# Side-chain changes in a nanobody designed against RcoM

The target is the LytTR-type domain of RcoM, a CO-responsive transcriptional regulator from Rhodospirillum rubrum.

Target sequence: VPLGLGETTEFVDTAGVIYLEADGHYSRVHTAFGHSFCPLALAELERRLDPDQFLRVHRSYIVALAHVRAFRKRESGGLLVMDTGAGDLVPIGRAQVTRLRGLLAI

Starting nanobody sequence: EVQLVESGGGLVKPGGSLRLSCAASGFTFSNYYLAWFRQAPGKEREFVSAITDDGSTYYVDSVKGRFTISRDNAKNSLYLQMNSLRAEDTAVYYCAAFSITLAPFSMRQYWGQGTLVTVSS

Here is the predicted structure of the unmutated complex.
């Protein structure tokens, strides 16, 4: 019997992260293949993740800038279309839209 | 080789108690975030409880006051004391360990094969 059957090691690195979503005291890491539990809250993630690569766009979301497919403007802030298979929608607050445009050079 | 092995599951009547154990081999728990998840038939795997490397604990609301998570780093073991068990607690219970770095972000997770808990009359 192979060692590790039922003992799956799952690995997520920076390039695989599309966005992170708050879930109580922890978070969900969204990738192209679904999502994974992350035992760190968004506040800790925001403090330590590279701000050139990640932006806290909402109290419940951090996005990887490389994986923002589109921005849909609204009266107050907007919606980001993420590079998931389903094109997940992530809200962005008005204050963060200016920061996003600067980081994406748009 | 890294392994997590759960034990302590079984059949128990409503209101009863069980203590689940998870033993690690091939690595030491001391710097890991540890958790229990469960999966009932036909349902997605759900979070039950976690304990951080510094000892802080978290519980899903449905088990608060009935379940207690603990770790014994000297024995490389994680525990879940389950009291006042209910039929809805019936599930396969999984032990999980998480290693996370943040500059750059990298997350590695290990899962056990699970232990069955059945709460039935």
């Amino acid at each position: 019997v192979p060692l590790g059957l039922g003992e799956t090691t799952e690995f997520v690195d920076t390039a695989g992260v599309i966005y992170l979503e708050a879930d109580g005291h922890y978070s969900r890491v969204h990738t192209a293949f679904g999502h994974s539990f992350c035992p760190l809250a968004l506040a800790e993630l925001e403090r330590r993740l590279d701000p050139d690569q990640f932006l806290r766009v909402h109290r419940s979301y951090i996005v990887a800038l490389a994986h923002v497919r589109a921005f849909r403007k609204r009266e107050s802030g907007g919606l980001l279309v993420m590079d998931t298979g389903a094109g997940d929608l992530v809200p962005i607050g008005r204050a963060q839209v200016t920061r996003l445009r600067g980081l994406l050079a748009i | 080789e890294v392994q997590l092995v759960e034990s302590g599951g079984g059949l128990v009547k409503p209101g009863g108690s069980l203590r689940l154990s998870c033993a690690a081999s091939g690595f030491t728990f001391s710097n890991y975030y540890l958790a229990w998840f469960r999966q009932a038939p036909g349902k997605e795997r759900e979070f039950v409880s976690a304990i951080t490397d510094d000892g802080s604990t978290y519980y899903v609301d449905s088990v608060k006051g009935r379940f207690t998570i603990s770790r014994d780093n000297a024995k490389n073991s994680l525990y879940l004391q389950m009291n006042s068990l209910r039929a809805e607690d019936t599930a396969v219970y999984y032990c999980a360990a998480f290693s996370i770095t943040l500059a750059p972000f990298s997350m590695r997770q290990y899962w056990g094969q699970g232990t069955l808990v059945t709460v039935s009359s």

Residues are numbered sequentially along each chain, without an antibody numbering scheme. Every structure and every effect on binding described here comes from computation rather than experiment.

The site on the target includes a strand running from T9 to D13, a largely nonpolar stretch from F37 to L40, and the helical residues L45 and R48, followed by L49 in a loop. The binder's CDR3 lies along the strand, where F105, M107 and Q109 form backbone hydrogen bonds with target T14, V12 and E10, respectively. Binder Y33 in CDR1, Y58 in CDR2 and several framework residues add further contacts. The starting nanobody is the first running best.

## 1. L102Q and R108W

With L102Q and R108W, both in CDR3, the modelled interaction gets much weaker. Originally, L102 rests against target L40 and R48, and R108 against target T9 and F11. The new design cannot be placed reliably on the target. A polar amide may suit the surface around target L40 poorly, or tryptophan may crowd the strand, but the two effects cannot be separated. Neither change is kept.

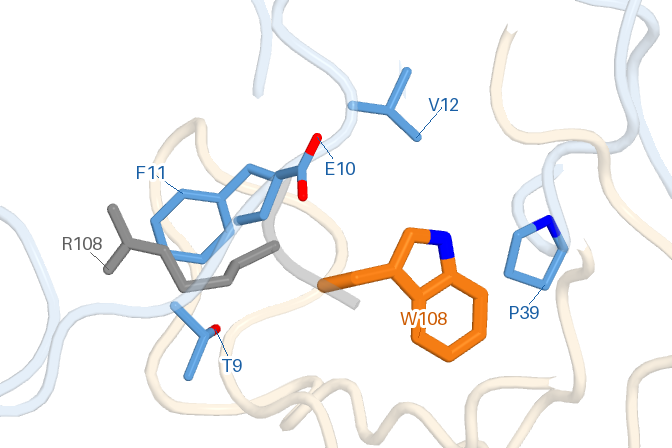
R108W beside target T9, E10 and F11, with the old side chain in gray, the new one in orange and target residues in blue. Only one of the repeated predictions is pictured each time, with dashes for its possible hydrogen bonds; only those that persist from model to model count as bonds in the text.

## 2. F98A

The single CDR3 change F98A weakens the modelled interaction and is dropped. The phenylalanine ring lies against target F37 and P39, whereas the alanine design has no dependable binding geometry. A methyl group is probably too small to cover this nonpolar patch.

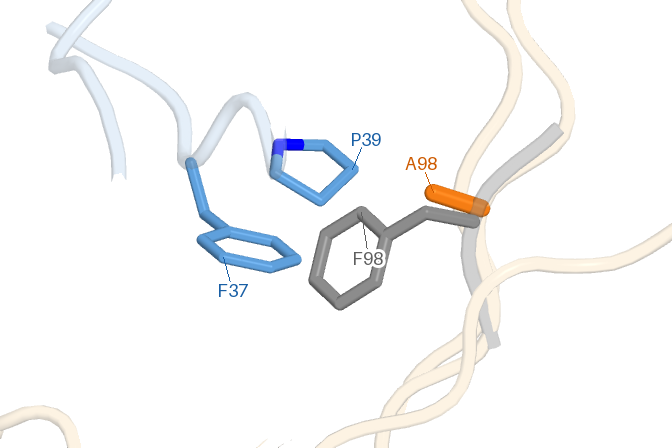
F98A with target F37 and P39.

## 3. F105W and S106R

Combining F105W and S106R in CDR3 makes the modelled interaction weaker. F105 sits among target V12, V17 and L49 while its backbone bonds to target T14, and S106 touches target F11. Where the replacements would sit is uncertain. The larger indole may overfill the hydrophobic pocket, or arginine may fit badly beside the strand. The starting nanobody remains the running best.

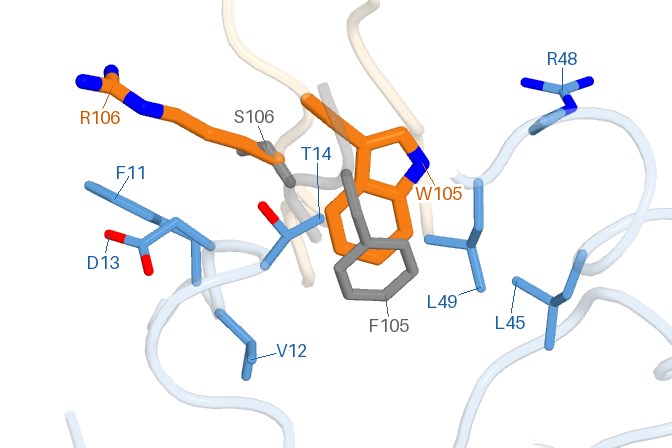
F105W and S106R near target F11, V12, T14 and L49.

## 4. M107K

M107K, in CDR3, gives a much weaker modelled interaction and is discarded. Methionine nestles against target F37 and C38, with its backbone paired to target V12. Lysine is similarly long and flexible, yet the design finds no well-defined position. The likely reason is the cost of taking a charged amine out of water and into nonpolar surroundings.

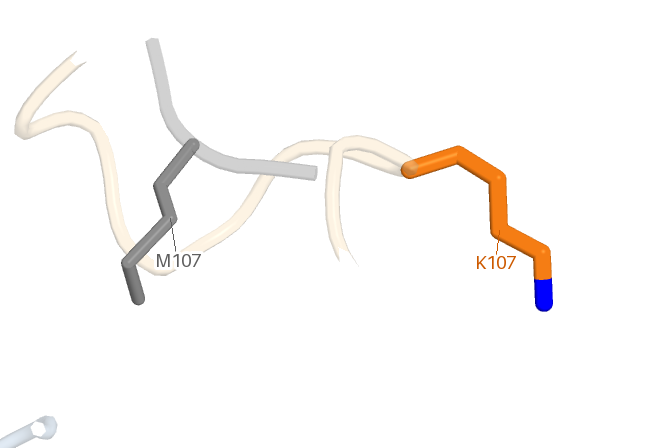
M107K, with the earlier binder superimposed on the new pose.

## 5. A103R

With A103R in CDR3, the modelled interaction gets stronger. Alanine makes no consistent contact, while arginine hydrogen bonds to the backbone of target R48 and L49 and lies against target L49 and D50. Binder L102 also gains contact with target L49. Arginine's reach and hydrogen-bond donors plausibly suit the backbone carbonyls at the end of this helix. This design becomes the running best.

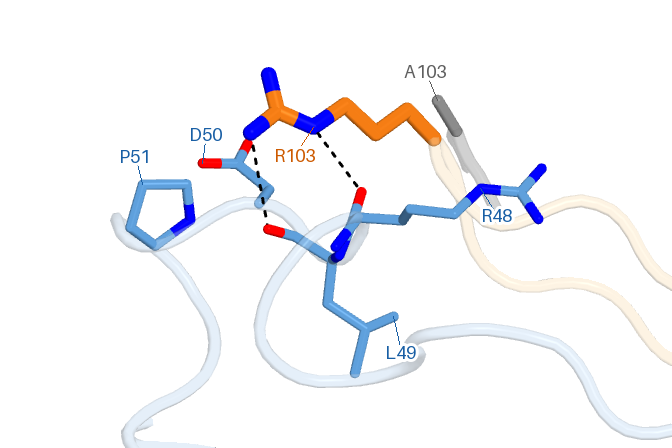
A103R with target R48, L49, D50 and P51.

## 6. R103F and F105H

R103F together with F105H weakens the modelled interaction. F103 touches target L45 and L49 but lacks the arginine's hydrogen bonds. H105 only grazes target V12 and D13, giving up both the phenylalanine's pocket and its bonds to target T14.

The binder also shifts: I100 gains a backbone hydrogen bond to target R48, but Y33 and L102 leave target L40, and F98 leaves target P39. Either change could drive this rearrangement, and neither is kept.

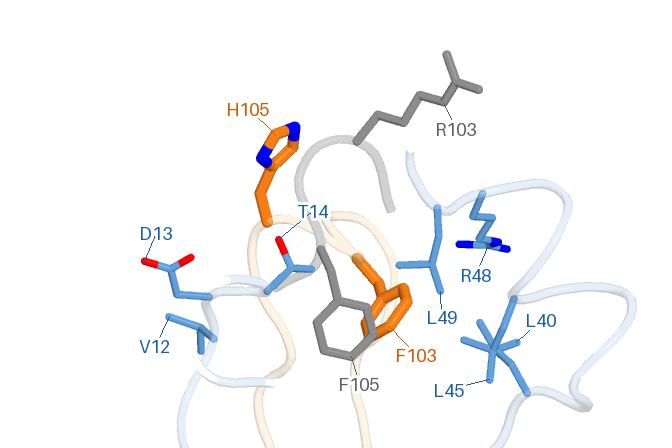
R103F and F105H near target V12, D13, T14, L45 and L49.

## 7. M107F

The modelled interaction becomes much weaker with M107F, so methionine stays. No trustworthy arrangement replaces its packing against target F37 and C38 or its backbone bond to target V12. Since phenylalanine is also nonpolar, shape appears to matter here: a rigid ring may be unable to settle where a slender, flexible chain does.

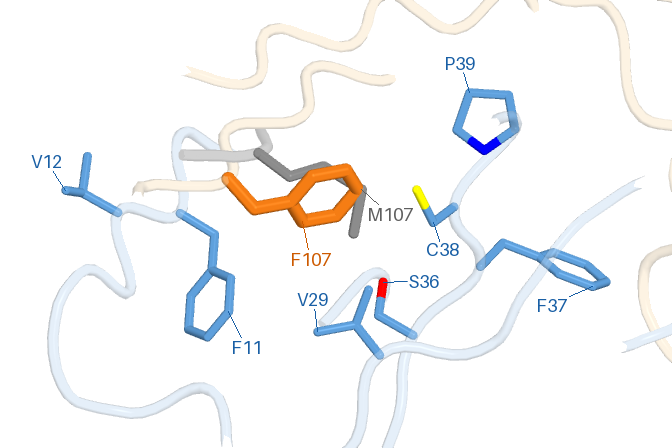
M107F among target V12, V29, F37 and C38.

## 8. F98V and M107I

Pairing F98V with M107I leaves the modelled interaction much weaker. The original residues both touch target F37, with F98 also on target P39 and M107 on target C38. The new contacts cannot be assigned with confidence. Both replacements are shorter and branch near the backbone, so either might fall short of this surface or crowd its neighbours. The running best is unchanged.

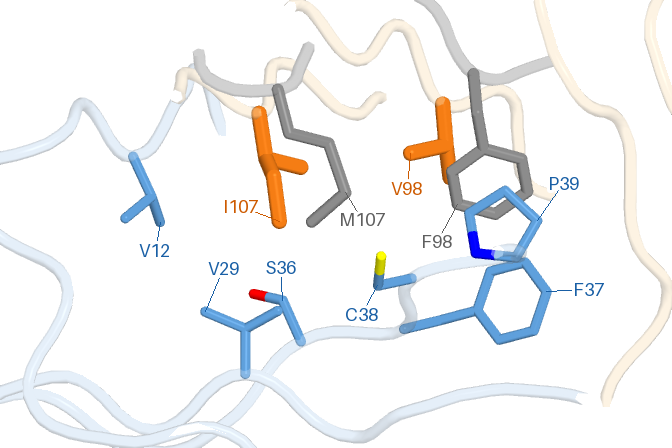
F98V and M107I with target V12, F37, C38 and P39.

## 9. I100T, F105I and M107L

The CDR3 changes I100T, F105I and M107L greatly weaken the modelled interaction and are dropped. In the running best, I100 covers target P39 and L40, F105 contacts target V12, T14, V17, V29 and L49, and M107 meets target F37 and C38. The altered binder has no settled placement. Reshaping these hydrophobic contacts at once probably spoils the fit, although no single change can be blamed.

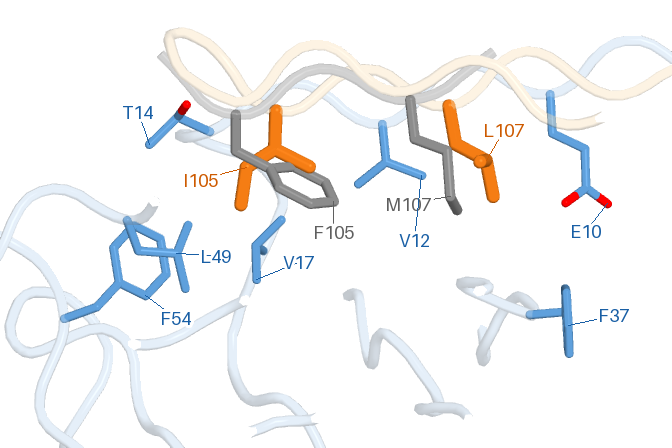
F105I and M107L near target V12, T14, V17, F37 and L49.

## 10. L102M, R103D and F105T

A much weaker modelled interaction follows from L102M, R103D and F105T. The original residues all touch target L49, and the new design's position is unresolved. Aspartate cannot donate the hydrogen bonds that arginine makes and may be repelled by target D50, while threonine would fill little of the pocket by target V17. These remain possible causes, and none of the changes is carried forward.

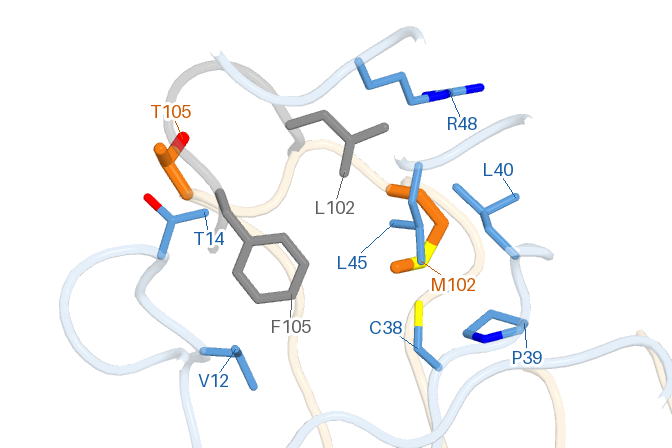
L102M and F105T with target V12, T14, L40, L45 and R48.

## 11. M107E

M107E makes the modelled interaction much weaker and is rejected. Methionine's contacts with target V12, F37 and C38 give way to an uncertain placement. Glutamate fares as lysine does in design 4, which suggests that this part of the target disfavors a charge of either sign.

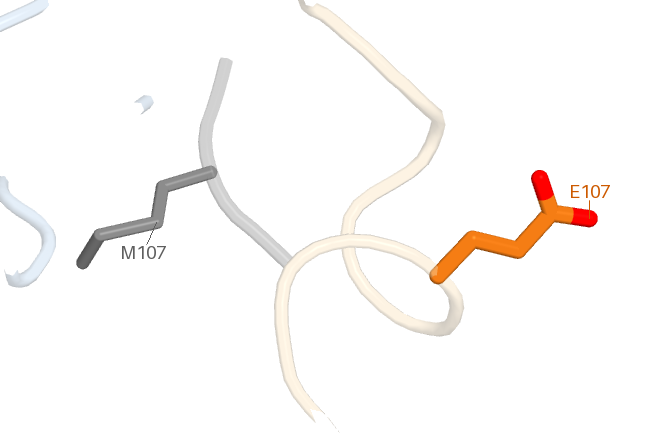
M107E, with the earlier binder overlaid on the new pose.

## 12. S30R, P104G and Q109T

With S30R in CDR1 and P104G and Q109T in CDR3, the modelled interaction stays about the same. Position 30 has no persistent contact before or after, and position 104 only brushes the target. T109 keeps the backbone bond to target E10 but loses the glutamine's other contacts with it.

Elsewhere, binder F105 gains target C38 and L45, while L102 loses target L40, R48 and L49. Gains and losses may cancel. The running best is retained.

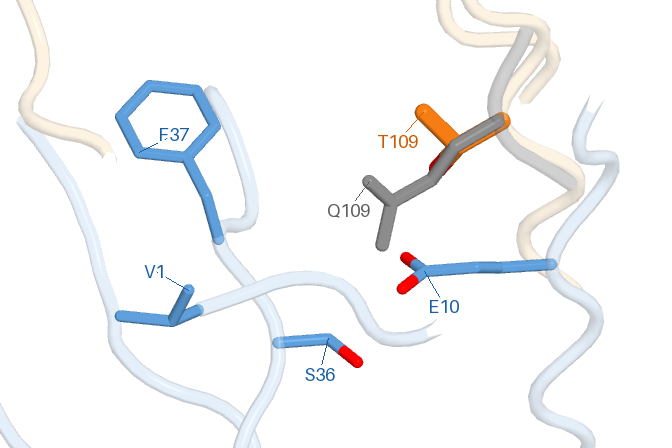
Q109T with target E10, S36 and F37.

## 13. R103Y and M107R

Under R103Y and M107R, the modelled interaction gets much weaker. R103 had bonded to the backbone of target R48 and L49, and M107 had rested on target F37 and C38, but no reliable complex emerges for their replacements. Another charge at position 107 could be sufficient explanation, given designs 4 and 11, though losing the arginine at 103 may contribute. Both changes are discarded.

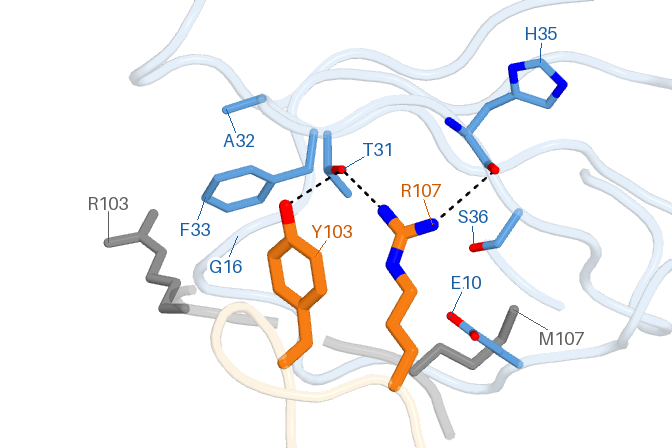
R103Y and M107R, with the earlier binder superimposed on the new pose and target E10, F33, H35 and S36 drawn.

## 14. R108N

R108N leaves the modelled interaction essentially unchanged and is not adopted. Asparagine keeps the contact with target F11 and loses that with target T9. Among other small adjustments, binder Q109 trades a hydrogen bond to target E10 for one to target S36, and M107 loses contact with target F37. The arginine's charge and length seem dispensable at position 108.

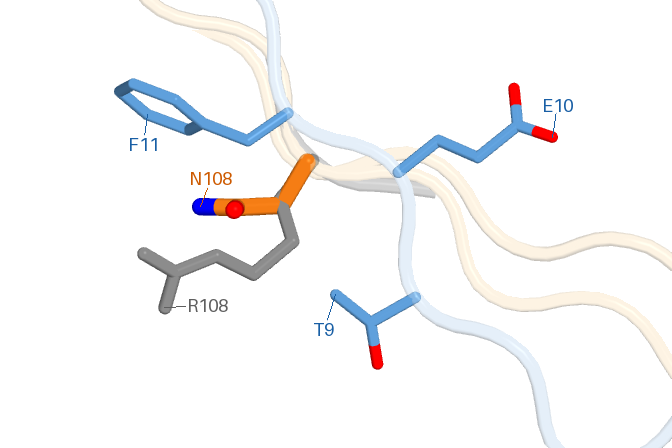
R108N beside target T9, E10 and F11.

## 15. I100L, S106M and Q109R

Together, I100L, S106M and Q109R sharply weaken the modelled interaction. Beforehand, I100 lies on target P39 and L40, S106 skims target F11 to D13, and Q109 bonds to target E10. The new geometry is too uncertain for contacts to explain the result. Longer side chains along the strand or altered branching at position 100 could each interfere. The running best stands.

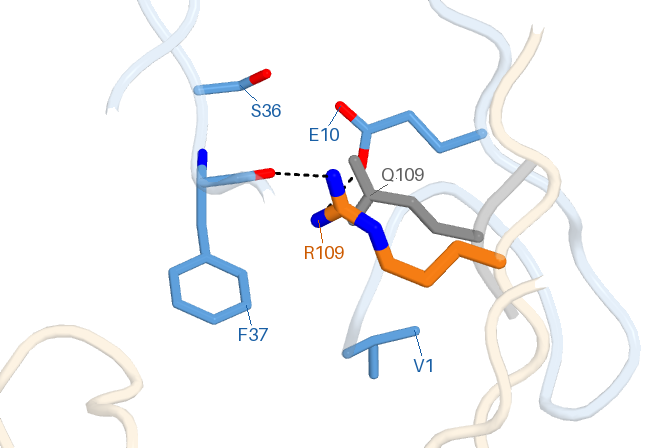
Q109R near target E10, S36 and F37.

## 16. Y32A and L102F

Y32A in CDR1 and L102F in CDR3 strengthen the modelled interaction. Neither residue at position 32 makes a lasting contact. F102 lies against target L40 and R48, as leucine did, but does not touch target L49. Binder Y33 gains a hydrogen bond to target R48 and F105 reaches target F54, while some packing is lost, including that of F105 on target V12.

The broad ring may cover the surface beside the helix better, although an indirect effect of Y32A on neighbouring Y33 is also possible. Both changes enter the running best alongside A103R.

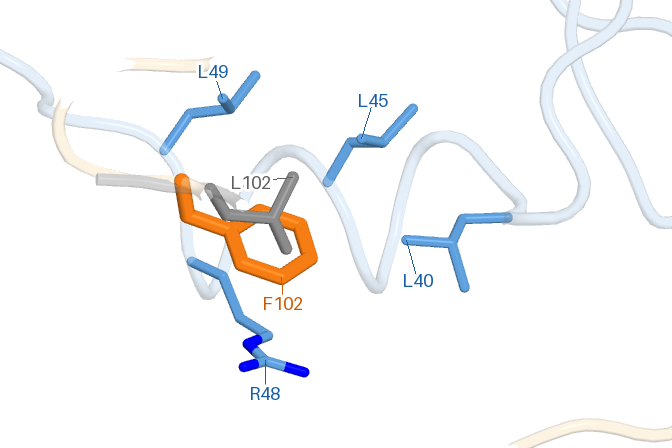
L102F with target L40, L45, R48 and L49.

## 17. Y58I, F98I and Q109T

With Y58I in CDR2 and F98I and Q109T in CDR3, the modelled interaction gets stronger. I58 retains the contact with target H25, and I98 those with target F37 and P39. T109 keeps the backbone bond to target E10 without packing against it. Binder F102 gains target L45 and L49, and S106 settles on target F11. In exchange, Y33 loses its bond to target R48, R103 its contact with target D50, and F105 its contact with target V29.

Isoleucine at 98 plausibly supplies nonpolar bulk that alanine lacks, and the loop may seat better against the helix. The gain cannot be assigned to one change, and all three join the running best.

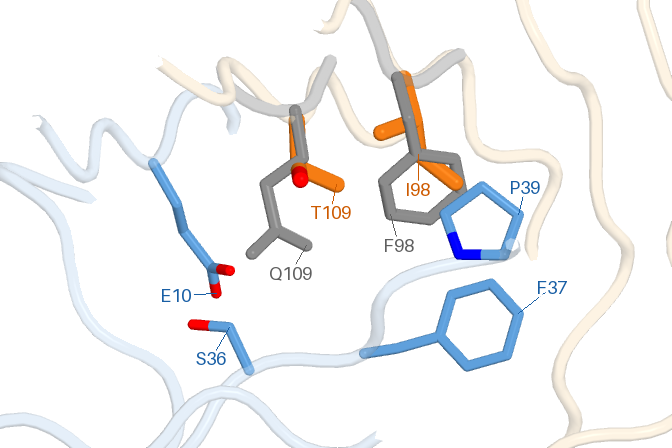
F98I and Q109T with target E10, S36, F37 and P39.

## 18. M107W, R108Y and T109A

The combination of M107W, R108Y and T109A yields a much weaker modelled interaction and is not kept. Like methionine, W107 touches target F37 and C38 and pairs with the backbone of target V12. It loses target V29 but adds target E10 and S36 and a hydrogen bond to the backbone of target F37. Y108 still meets target F11, and A109 still bonds to target E10.

These local contacts do not explain so large a decline. Binder F102 does lose target L45 and L49, and S106 loses target F11, so the added bulk may unseat other parts of the loop.

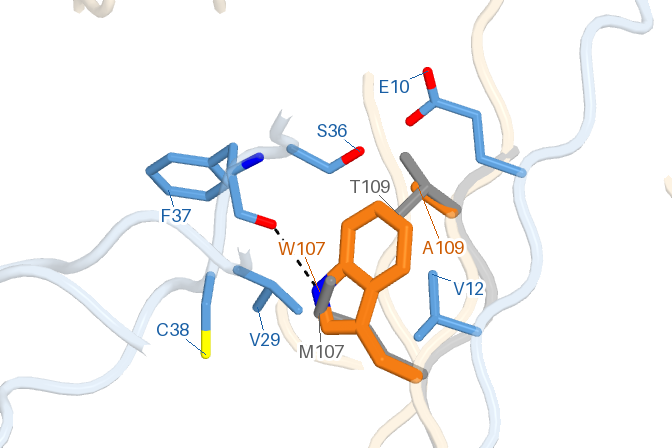
M107W and T109A among target E10, V12, V29, S36, F37 and C38.

## The final design

Design 17 is the best overall, carrying Y32A, Y58I, F98I, L102F, A103R and Q109T. Its modelled interaction is much stronger than that of the starting nanobody, and its interface is predicted with confidence.

Final sequence: EVQLVESGGGLVKPGGSLRLSCAASGFTFSNAYLAWFRQAPGKEREFVSAITDDGSTIYVDSVKGRFTISRDNAKNSLYLQMNSLRAEDTAVYYCAAISITFRPFSMRTYWGQGTLVTVSS

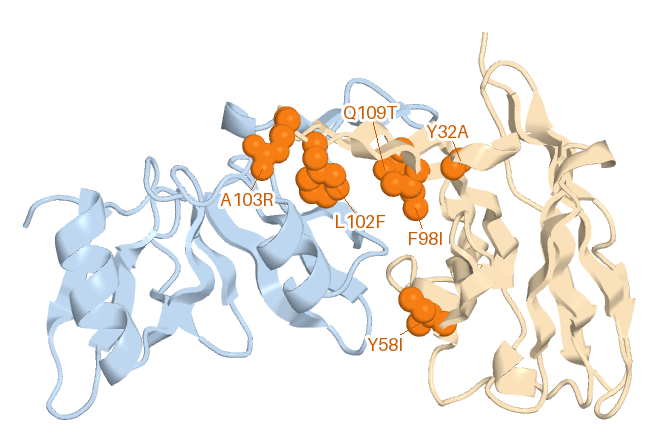
The whole final complex, with the target in pale blue, the binder in pale orange and side chains that differ from the start as orange spheres.

## What this target wants from a binder

The predictions favor a binder that pairs its backbone with the target strand and its flanks, through positions 105, 107, 109 and 111, and sets well-fitted nonpolar side chains alongside. Methionine at 107, against target V29, F37 and C38, is the clearest preference: lysine, glutamate and phenylalanine each greatly weaken the modelled interaction on their own. Phenylalanine at 105, by target V17 and L49, also appears preferred, although it is only ever replaced along with other changes.

Across target F37, P39 and L40, the predictions favor substantial hydrophobic residues, with isoleucine at binder positions 98 and 100 and phenylalanine at 102 in the best combination. Arginine at 103, within reach of the end of the target helix, is the only change shown to help by itself, though its contacts are not a steady feature of the final model. Binder positions 108 and 109 have some latitude, accepting asparagine and threonine, respectively.

The predictions argue against charge or rings at binder position 107, truncation to alanine at 98, and combinations that give up F105. They also caution against added bulk that gains local contacts while the rest of CDR3 loses its own.